User: A tryptophan sits in a target loop, with acidic residues nearby, at the site this nanobody is modelled against. The target is a tail length tape-measure protein from Caudoviricetes, possibly just one domain.

Target: MTEYKDLKMKYTENDIKEGTKLRCTKTIPEWWQLGKVYTVSLNDGILQITDDNGDGAYTDFMLDCLNGNYTTLSFEIVEE

Starting nanobody: QVQLQESGGGLVEAGGSLRLSCLGSGLPTGYPKMGWFRQAPGKEREFVASIMLSTGRPNYADSVKGRFTISRDNAKNTVYLQMSSLKPEDTAVYYCAGPDSLMNLVWGQGTQVTVSS

The predicted pose of the binder on its target:
Amino acid sequence: MTEYKDLKMKYTENDIKEGTKLRCTKTIPEWWQLGKVYTVSLNDGILQITDDNGDGAYTDFMLDCLNGNYTTLSFEIVEE
Amino acid sequence: QVQLQESGGGLVEAGGSLRLSCLGSGLPTGYPKMGWFRQAPGKEREFVASIMLSTGRPNYADSVKGRFTISRDNAKNTVYLQMSSLKPEDTAVYYCAGPDSLMNLVWGQGTQVTVSS
């Protein structure tokens, strides 16, 4: 367990914007790849992350992945 | 809780057609994706097709493209797999699967498809 995990903060909508990069840190491999970086896009006014099949998922999904609310799918924000 | 039940399997001659159904309930709204997988005796379970229930957008494994069509009827909570130009290699138990609210993959019990030459 890393030092930062003991001080875990919950991500909110303010942490996600167009261009935010999410690395997949745990996945069922069919639609997301472990270690791949996905970039948040803005489509018709809606923030979305797009899986390997071209299907979009939205802010609540991204927050659940970032906040550890899913058992088989997680992401982390990466800086660039 | 997600519950999935397949039906429509059976015995069919090569070149024939068959339609599988997956009745689903309790699917999450945030990432409502359903898939078909298959497993032949002695082989690993493999992906066949998926559909995003919110958009109807399909995706297929290369081995079934042009022969299989996945579709949905959201009013009936049902996903279909129309299989055409069937080959003996398509013989398998077919499973539908989808994620629950925790992104655990939930599987149906399976339906046997047997393609005779």

How do they meet?

Advisor: All structures and binding effects described here are computed by a structure prediction model, not measured in a laboratory. Numbering runs sequentially along each chain, without an antibody scheme.

That tryptophan is target W31. Binder Y31 and K33 in CDR1 lie against it, CDR2 covers target N53 to D55, and CDR3 runs along target Y70 to L73. Each round is compared with the reference, the best design so far, initially this one.

User: What happens with K33V+L102I in the binder?

Advisor: It is a far poorer predicted binder. Binder K33 rests against target W31 and forms salt bridges with D51 and D55, while binder L102 hydrogen-bonds through its backbone to target T71. The variant has no reliable placement. Short, uncharged valine cannot keep the salt bridges, a plausible cause, though neither substitution is isolated.

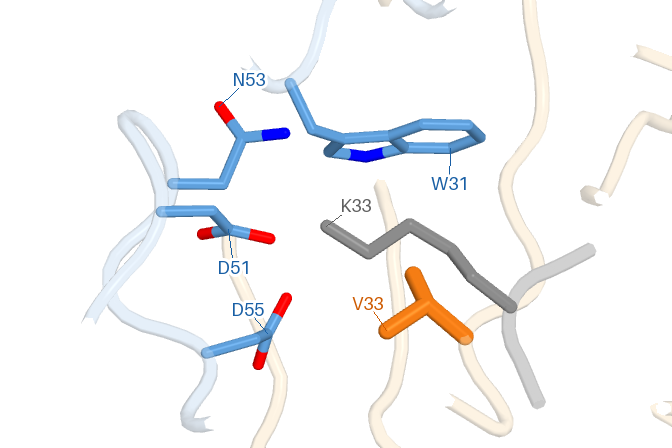
K33V beside target W31, D51, N53 and D55, with the old side chain gray, the new one orange and target residues blue. Each close-up shows one of several predicted models, with close polar atoms joined by dashes; only those that persist from model to model count as bonds in the text.

User: And R57M+S101G?

Advisor: The pair underperforms heavily in silico. Binder R57 in CDR2 forms a salt bridge with target D55 and hydrogen-bonds to the backbone of N53 and G54; binder S101 in CDR3 only grazes target Y70. No dependable arrangement emerges. Methionine lacks arginine's charge and side-chain donors, and glycine may loosen its loop, so either could contribute.

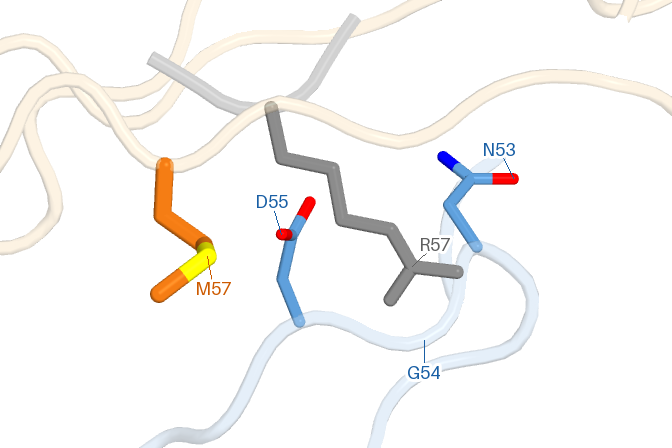
R57M with target N53, G54 and D55.

User: What about Y31E+L102P?

Advisor: By the score, it is far inferior. Binder Y31 nestles among target W31, W32, A57 and F61, hydrogen-bonding to W32 and D51. The new contacts are uncertain, but glutamate would bring negative charge near target D51, and proline could disturb the backbone pairing with target T71.

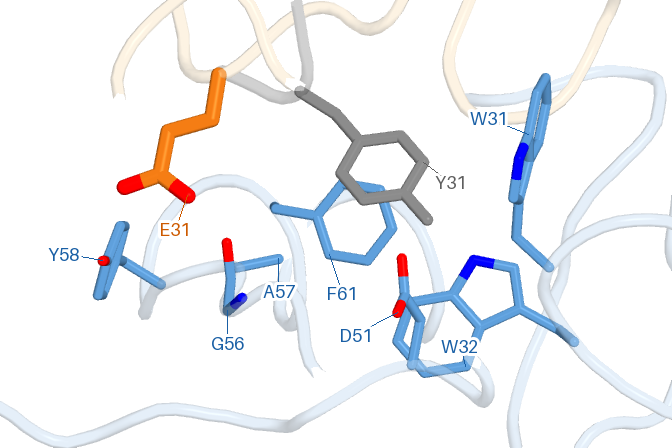
Y31E laid onto the reference pose, near target W31, W32, D51 and F61.

User: How does Y31L do alone?

Advisor: It also underperforms by a wide margin in silico, and the model cannot place it with confidence. Leucine is hydrophobic but has neither ring nor hydroxyl, suggesting that hydrophobicity alone does not satisfy this aromatic pocket.

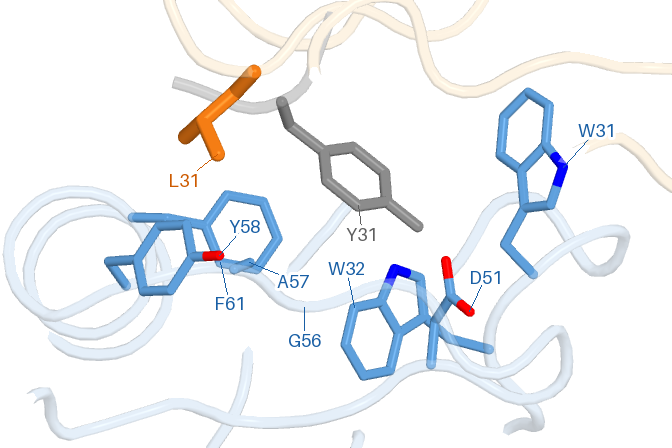
Y31L overlaid on the reference pose, among target W31, W32, D51 and F61.

User: What does T55H+S101F give?

Advisor: A much poorer predicted binder. Binder T55 in CDR2 and S101 only brush target D55 and Y70, respectively, and the variant's position is unresolved. Those light contacts explain little, though the larger rings might crowd the interface.

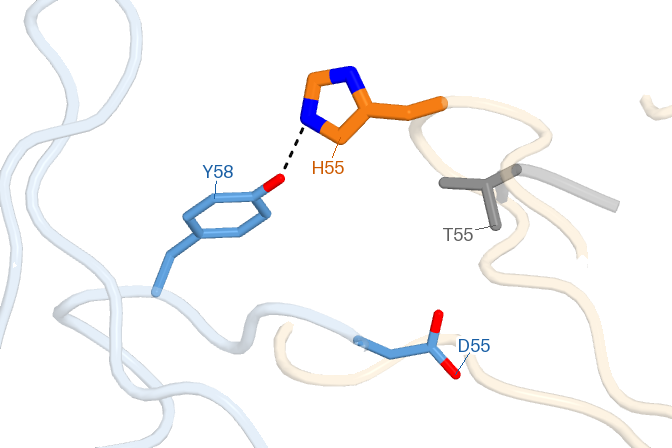
T55H with target D55 and Y58.

User: And Y31F?

Advisor: It is far inferior by the score, with no trustworthy binding geometry. Phenylalanine keeps the ring and removes only the hydroxyl, so the hydrogen bonds to target W32 and D51 appear central. That also fits the leucine result.

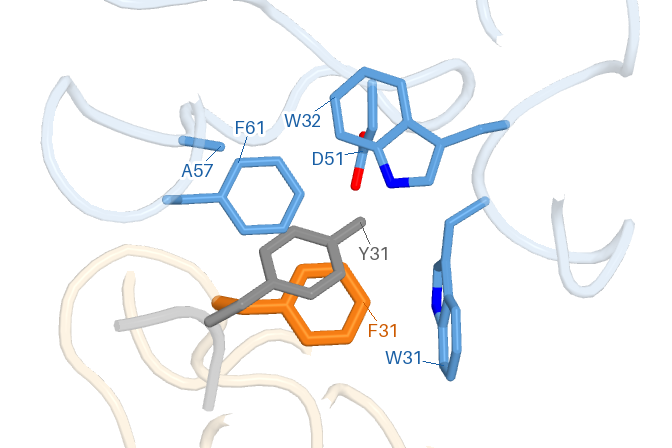
Y31F among target W31, W32, D51, A57 and F61.

User: How does Y31G+S50D fare?

Advisor: In silico, it underperforms severely. Glycine removes the tyrosine side chain altogether, while binder S50 in CDR2, lightly touching target W31 and N53, becomes acidic. No firm new contacts can be read. Losing tyrosine is probably enough, so this says little about aspartate.

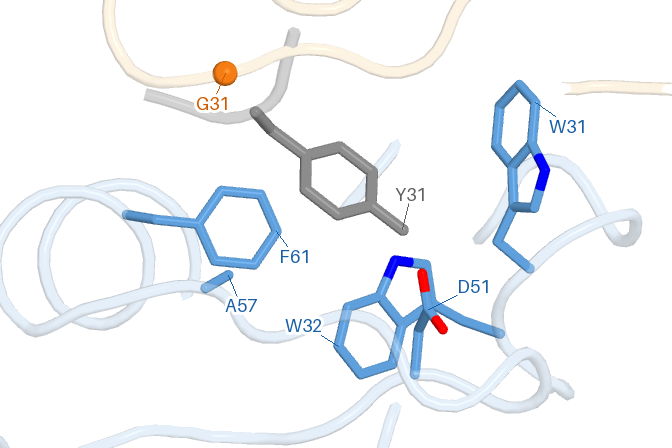
Y31G laid onto the reference pose, with target W31, W32, D51 and F61.

User: What about K33H alone?

Advisor: Predicted binding is far poorer, and the complex is ill defined. Histidine is shorter than lysine and mostly neutral, so it probably cannot reach along target W31 to pair with D51 and D55. Valine shares that limitation.

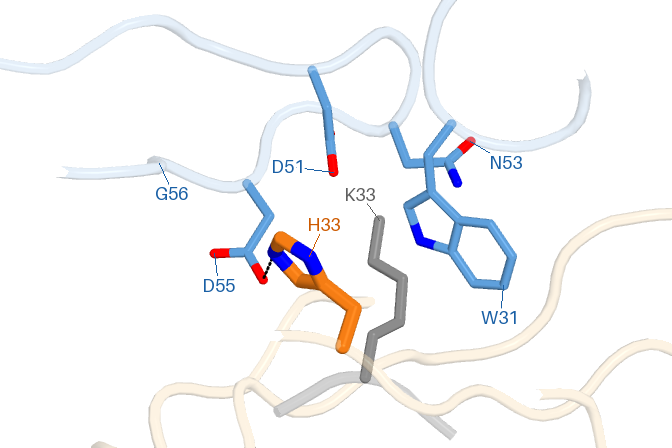
K33H near target W31, D51 and D55.

User: And K33T+M103H?

Advisor: This pair is greatly inferior by the score. Threonine again removes lysine's charge. Binder M103 in CDR3 lies against target F61, Y70 and L73, a hydrophobic patch that may suit polar histidine less well. With no credible placement, the two effects cannot be separated.

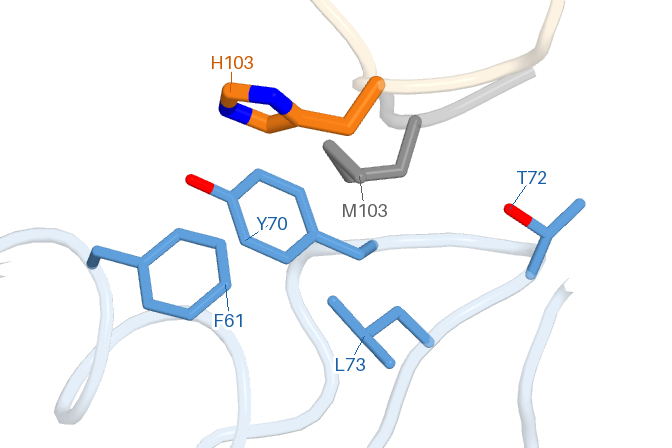
M103H overlaid on the reference pose, beside target F61, Y70, T72 and L73.

User: What comes of Y31W+L105N?

Advisor: It strongly underperforms in silico and finds no convincing fit. Tryptophan is aromatic, but bulkier than tyrosine and without its hydroxyl. Asparagine, meanwhile, replaces a hydrophobic CDR3 side chain that touches target I28. Either could hurt.

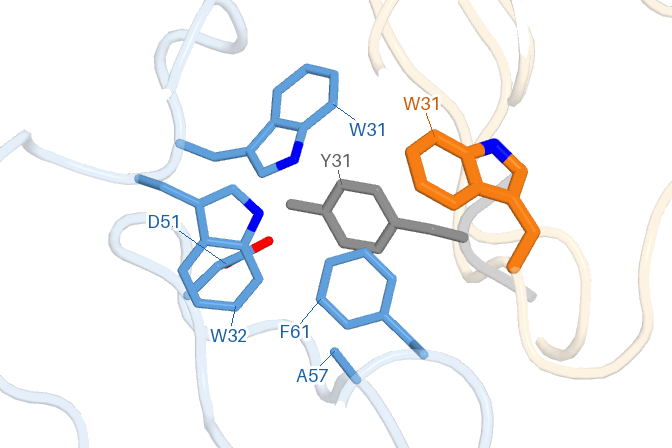
Binder Y31W among target W31, W32, D51, A57 and F61.

User: How about S50K+S101R?

Advisor: The result is a far poorer predicted binder. Small serines that skim target W31, N53 and Y70 become long, positive side chains whose contacts remain uncertain. The site is acidic, but these positions may lack room for them.

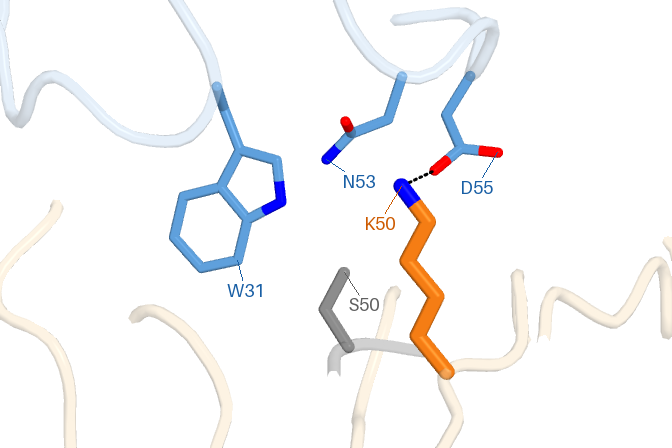
S50K with target W31, N53 and D55.

User: What does P28N do?

Advisor: It outperforms the reference in silico and is carried forward. Binder P28 in CDR1 has no lasting target contact, and asparagine just grazes target Y70. Binder Y31 now leans on target D51 instead of A57, while binder F47 and L105 lose their packing against target E30 and I28, respectively. Removing proline may let the loop settle differently; the faint new contact hardly explains the gain.

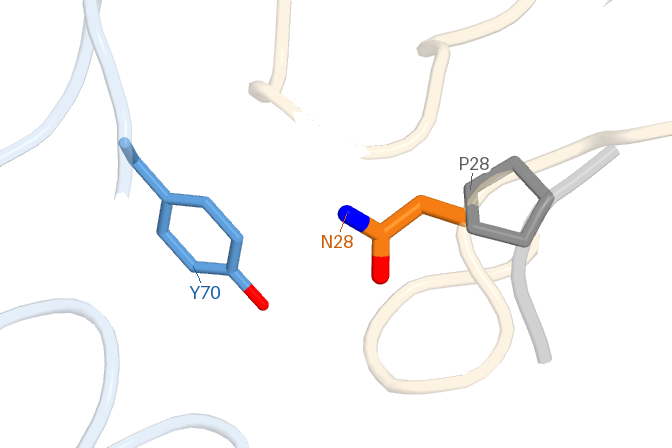
P28N with target Y70.

User: And G30K+L102Y on that reference?

Advisor: It is a better predicted binder, so both substitutions stay. Binder G30 in CDR1 scarcely reaches target A57 and F61, whereas lysine lies along target D60 and F61 and forms a salt bridge with D64. Binder Y102 keeps leucine's backbone hydrogen bonding to target T71 but loses its packing there. The new charge pair is a plausible explanation, though neither substitution is tested alone.

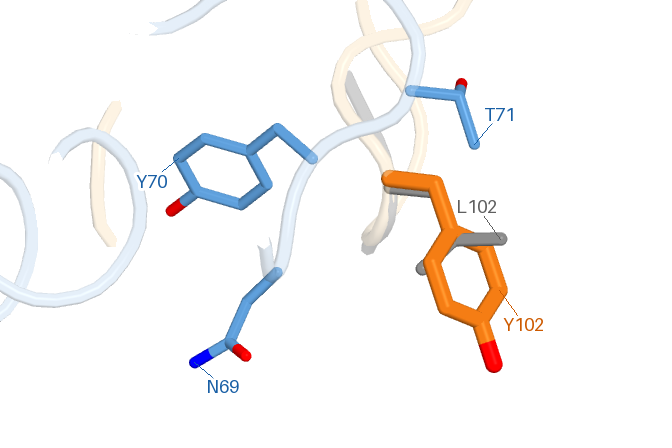
L102Y beside target N69, Y70 and T71.

User: What happens with S50T+R57K?

Advisor: It is about level by the score, so the reference stays. Threonine rests more fully on target W31 than serine does, and binder Y31 regains target A57. Lysine gives up arginine's packing against target G54 and salt bridge with D55, hydrogen-bonding to the N53 backbone instead. Gains and losses may cancel.

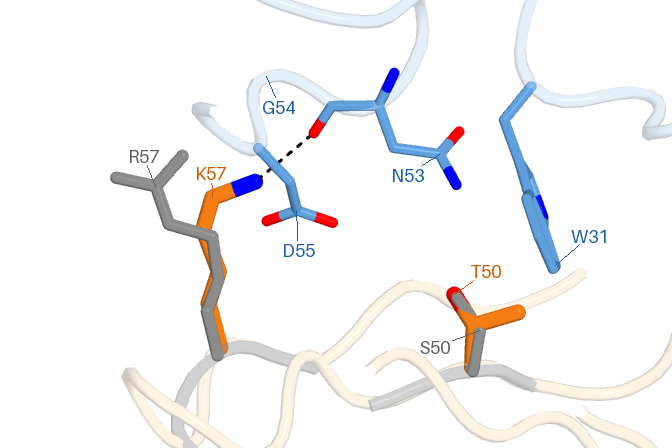
S50T+R57K with target W31, N53, G54 and D55.

User: How does P99L+L105Y fare?

Advisor: This CDR3 pair is superior by the score and becomes the reference. Binder L105 by now touches target W31; tyrosine keeps that contact, adds target I28 and P29, and hydrogen-bonds to the backbone and side chain of E30. Binder L99 brushes target W31, where proline has no steady contact. Binder S50, M103 and N104 also gain packing against target W31, F61 and T71, respectively. Tyrosine's ring and hydroxyl seem well matched to this partly hydrophobic, partly acidic loop, but the credit belongs to the pair.

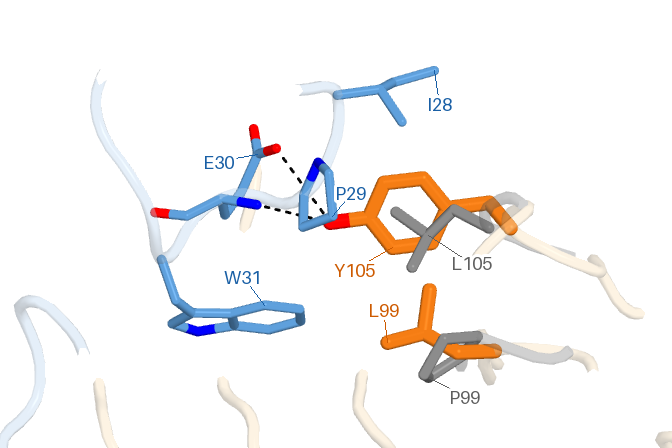
P99L+L105Y beside target I28, P29, E30 and W31.

User: And S50D+Y105D?

Advisor: It is a poorer predicted binder and is not kept. Binder D50 preserves serine's hydrogen bond and packing with target W31, but binder D105 loses tyrosine's hold on target I28 to W31. Binder L99 gains packing against target W31, while binder F47 and N59 lose theirs against target E30 and N53. Losing the ring and adding negative charge near an acidic surface could both contribute.

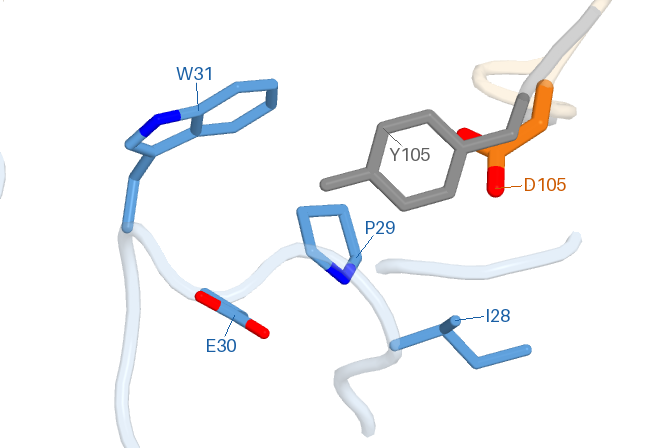
Y105D with target I28, P29, E30 and W31.

User: Which design comes out best overall?

Advisor: The one carrying P28N+G30K+P99L+L102Y+L105Y. It is a far better predicted binder than the start, with a confidently modelled interface.

Its sequence: QVQLQESGGGLVEAGGSLRLSCLGSGLNTKYPKMGWFRQAPGKEREFVASIMLSTGRPNYADSVKGRFTISRDNAKNTVYLQMSSLKPEDTAVYYCAGLDSYMNYVWGQGTQVTVSS

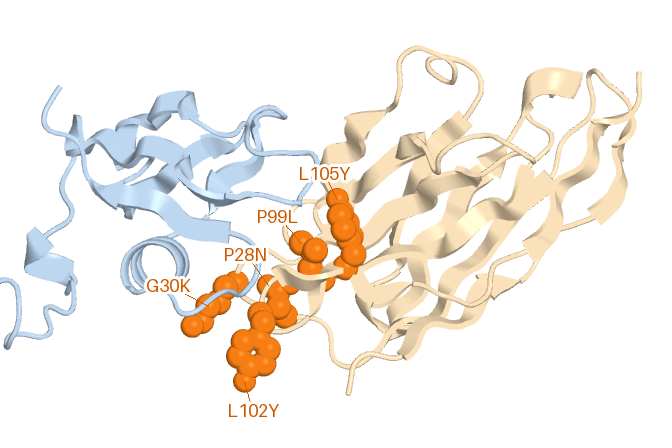
The whole final complex, with the target pale blue, the binder pale orange and side chains that differ from the start as orange spheres.

User: What does this target want from a binder?

Advisor: The predictions favor a core of binder Y31 and K33: a ring with a hydroxyl for the pocket around target W31, W32 and D51, and a long positive side chain for target D51 and D55. Single substitutions support both choices, as well as asparagine over proline at binder position 28.

With less certainty, because the evidence comes from pairs, they favor binder K30 facing target D64, hydrophobic binder M103 against target F61 and Y70, and binder Y105 across target I28 to W31, accompanied by binder L99. Binder position 57 appears to suit a positive residue and position 50 a small one, while position 102 pairs with target T71 through its backbone.

The predictions disfavor replacing binder Y31 or K33, even with phenylalanine or histidine, respectively. More tentatively, they argue against bulk at binder position 101, proline at 102 and a short polar or acidic residue at 105.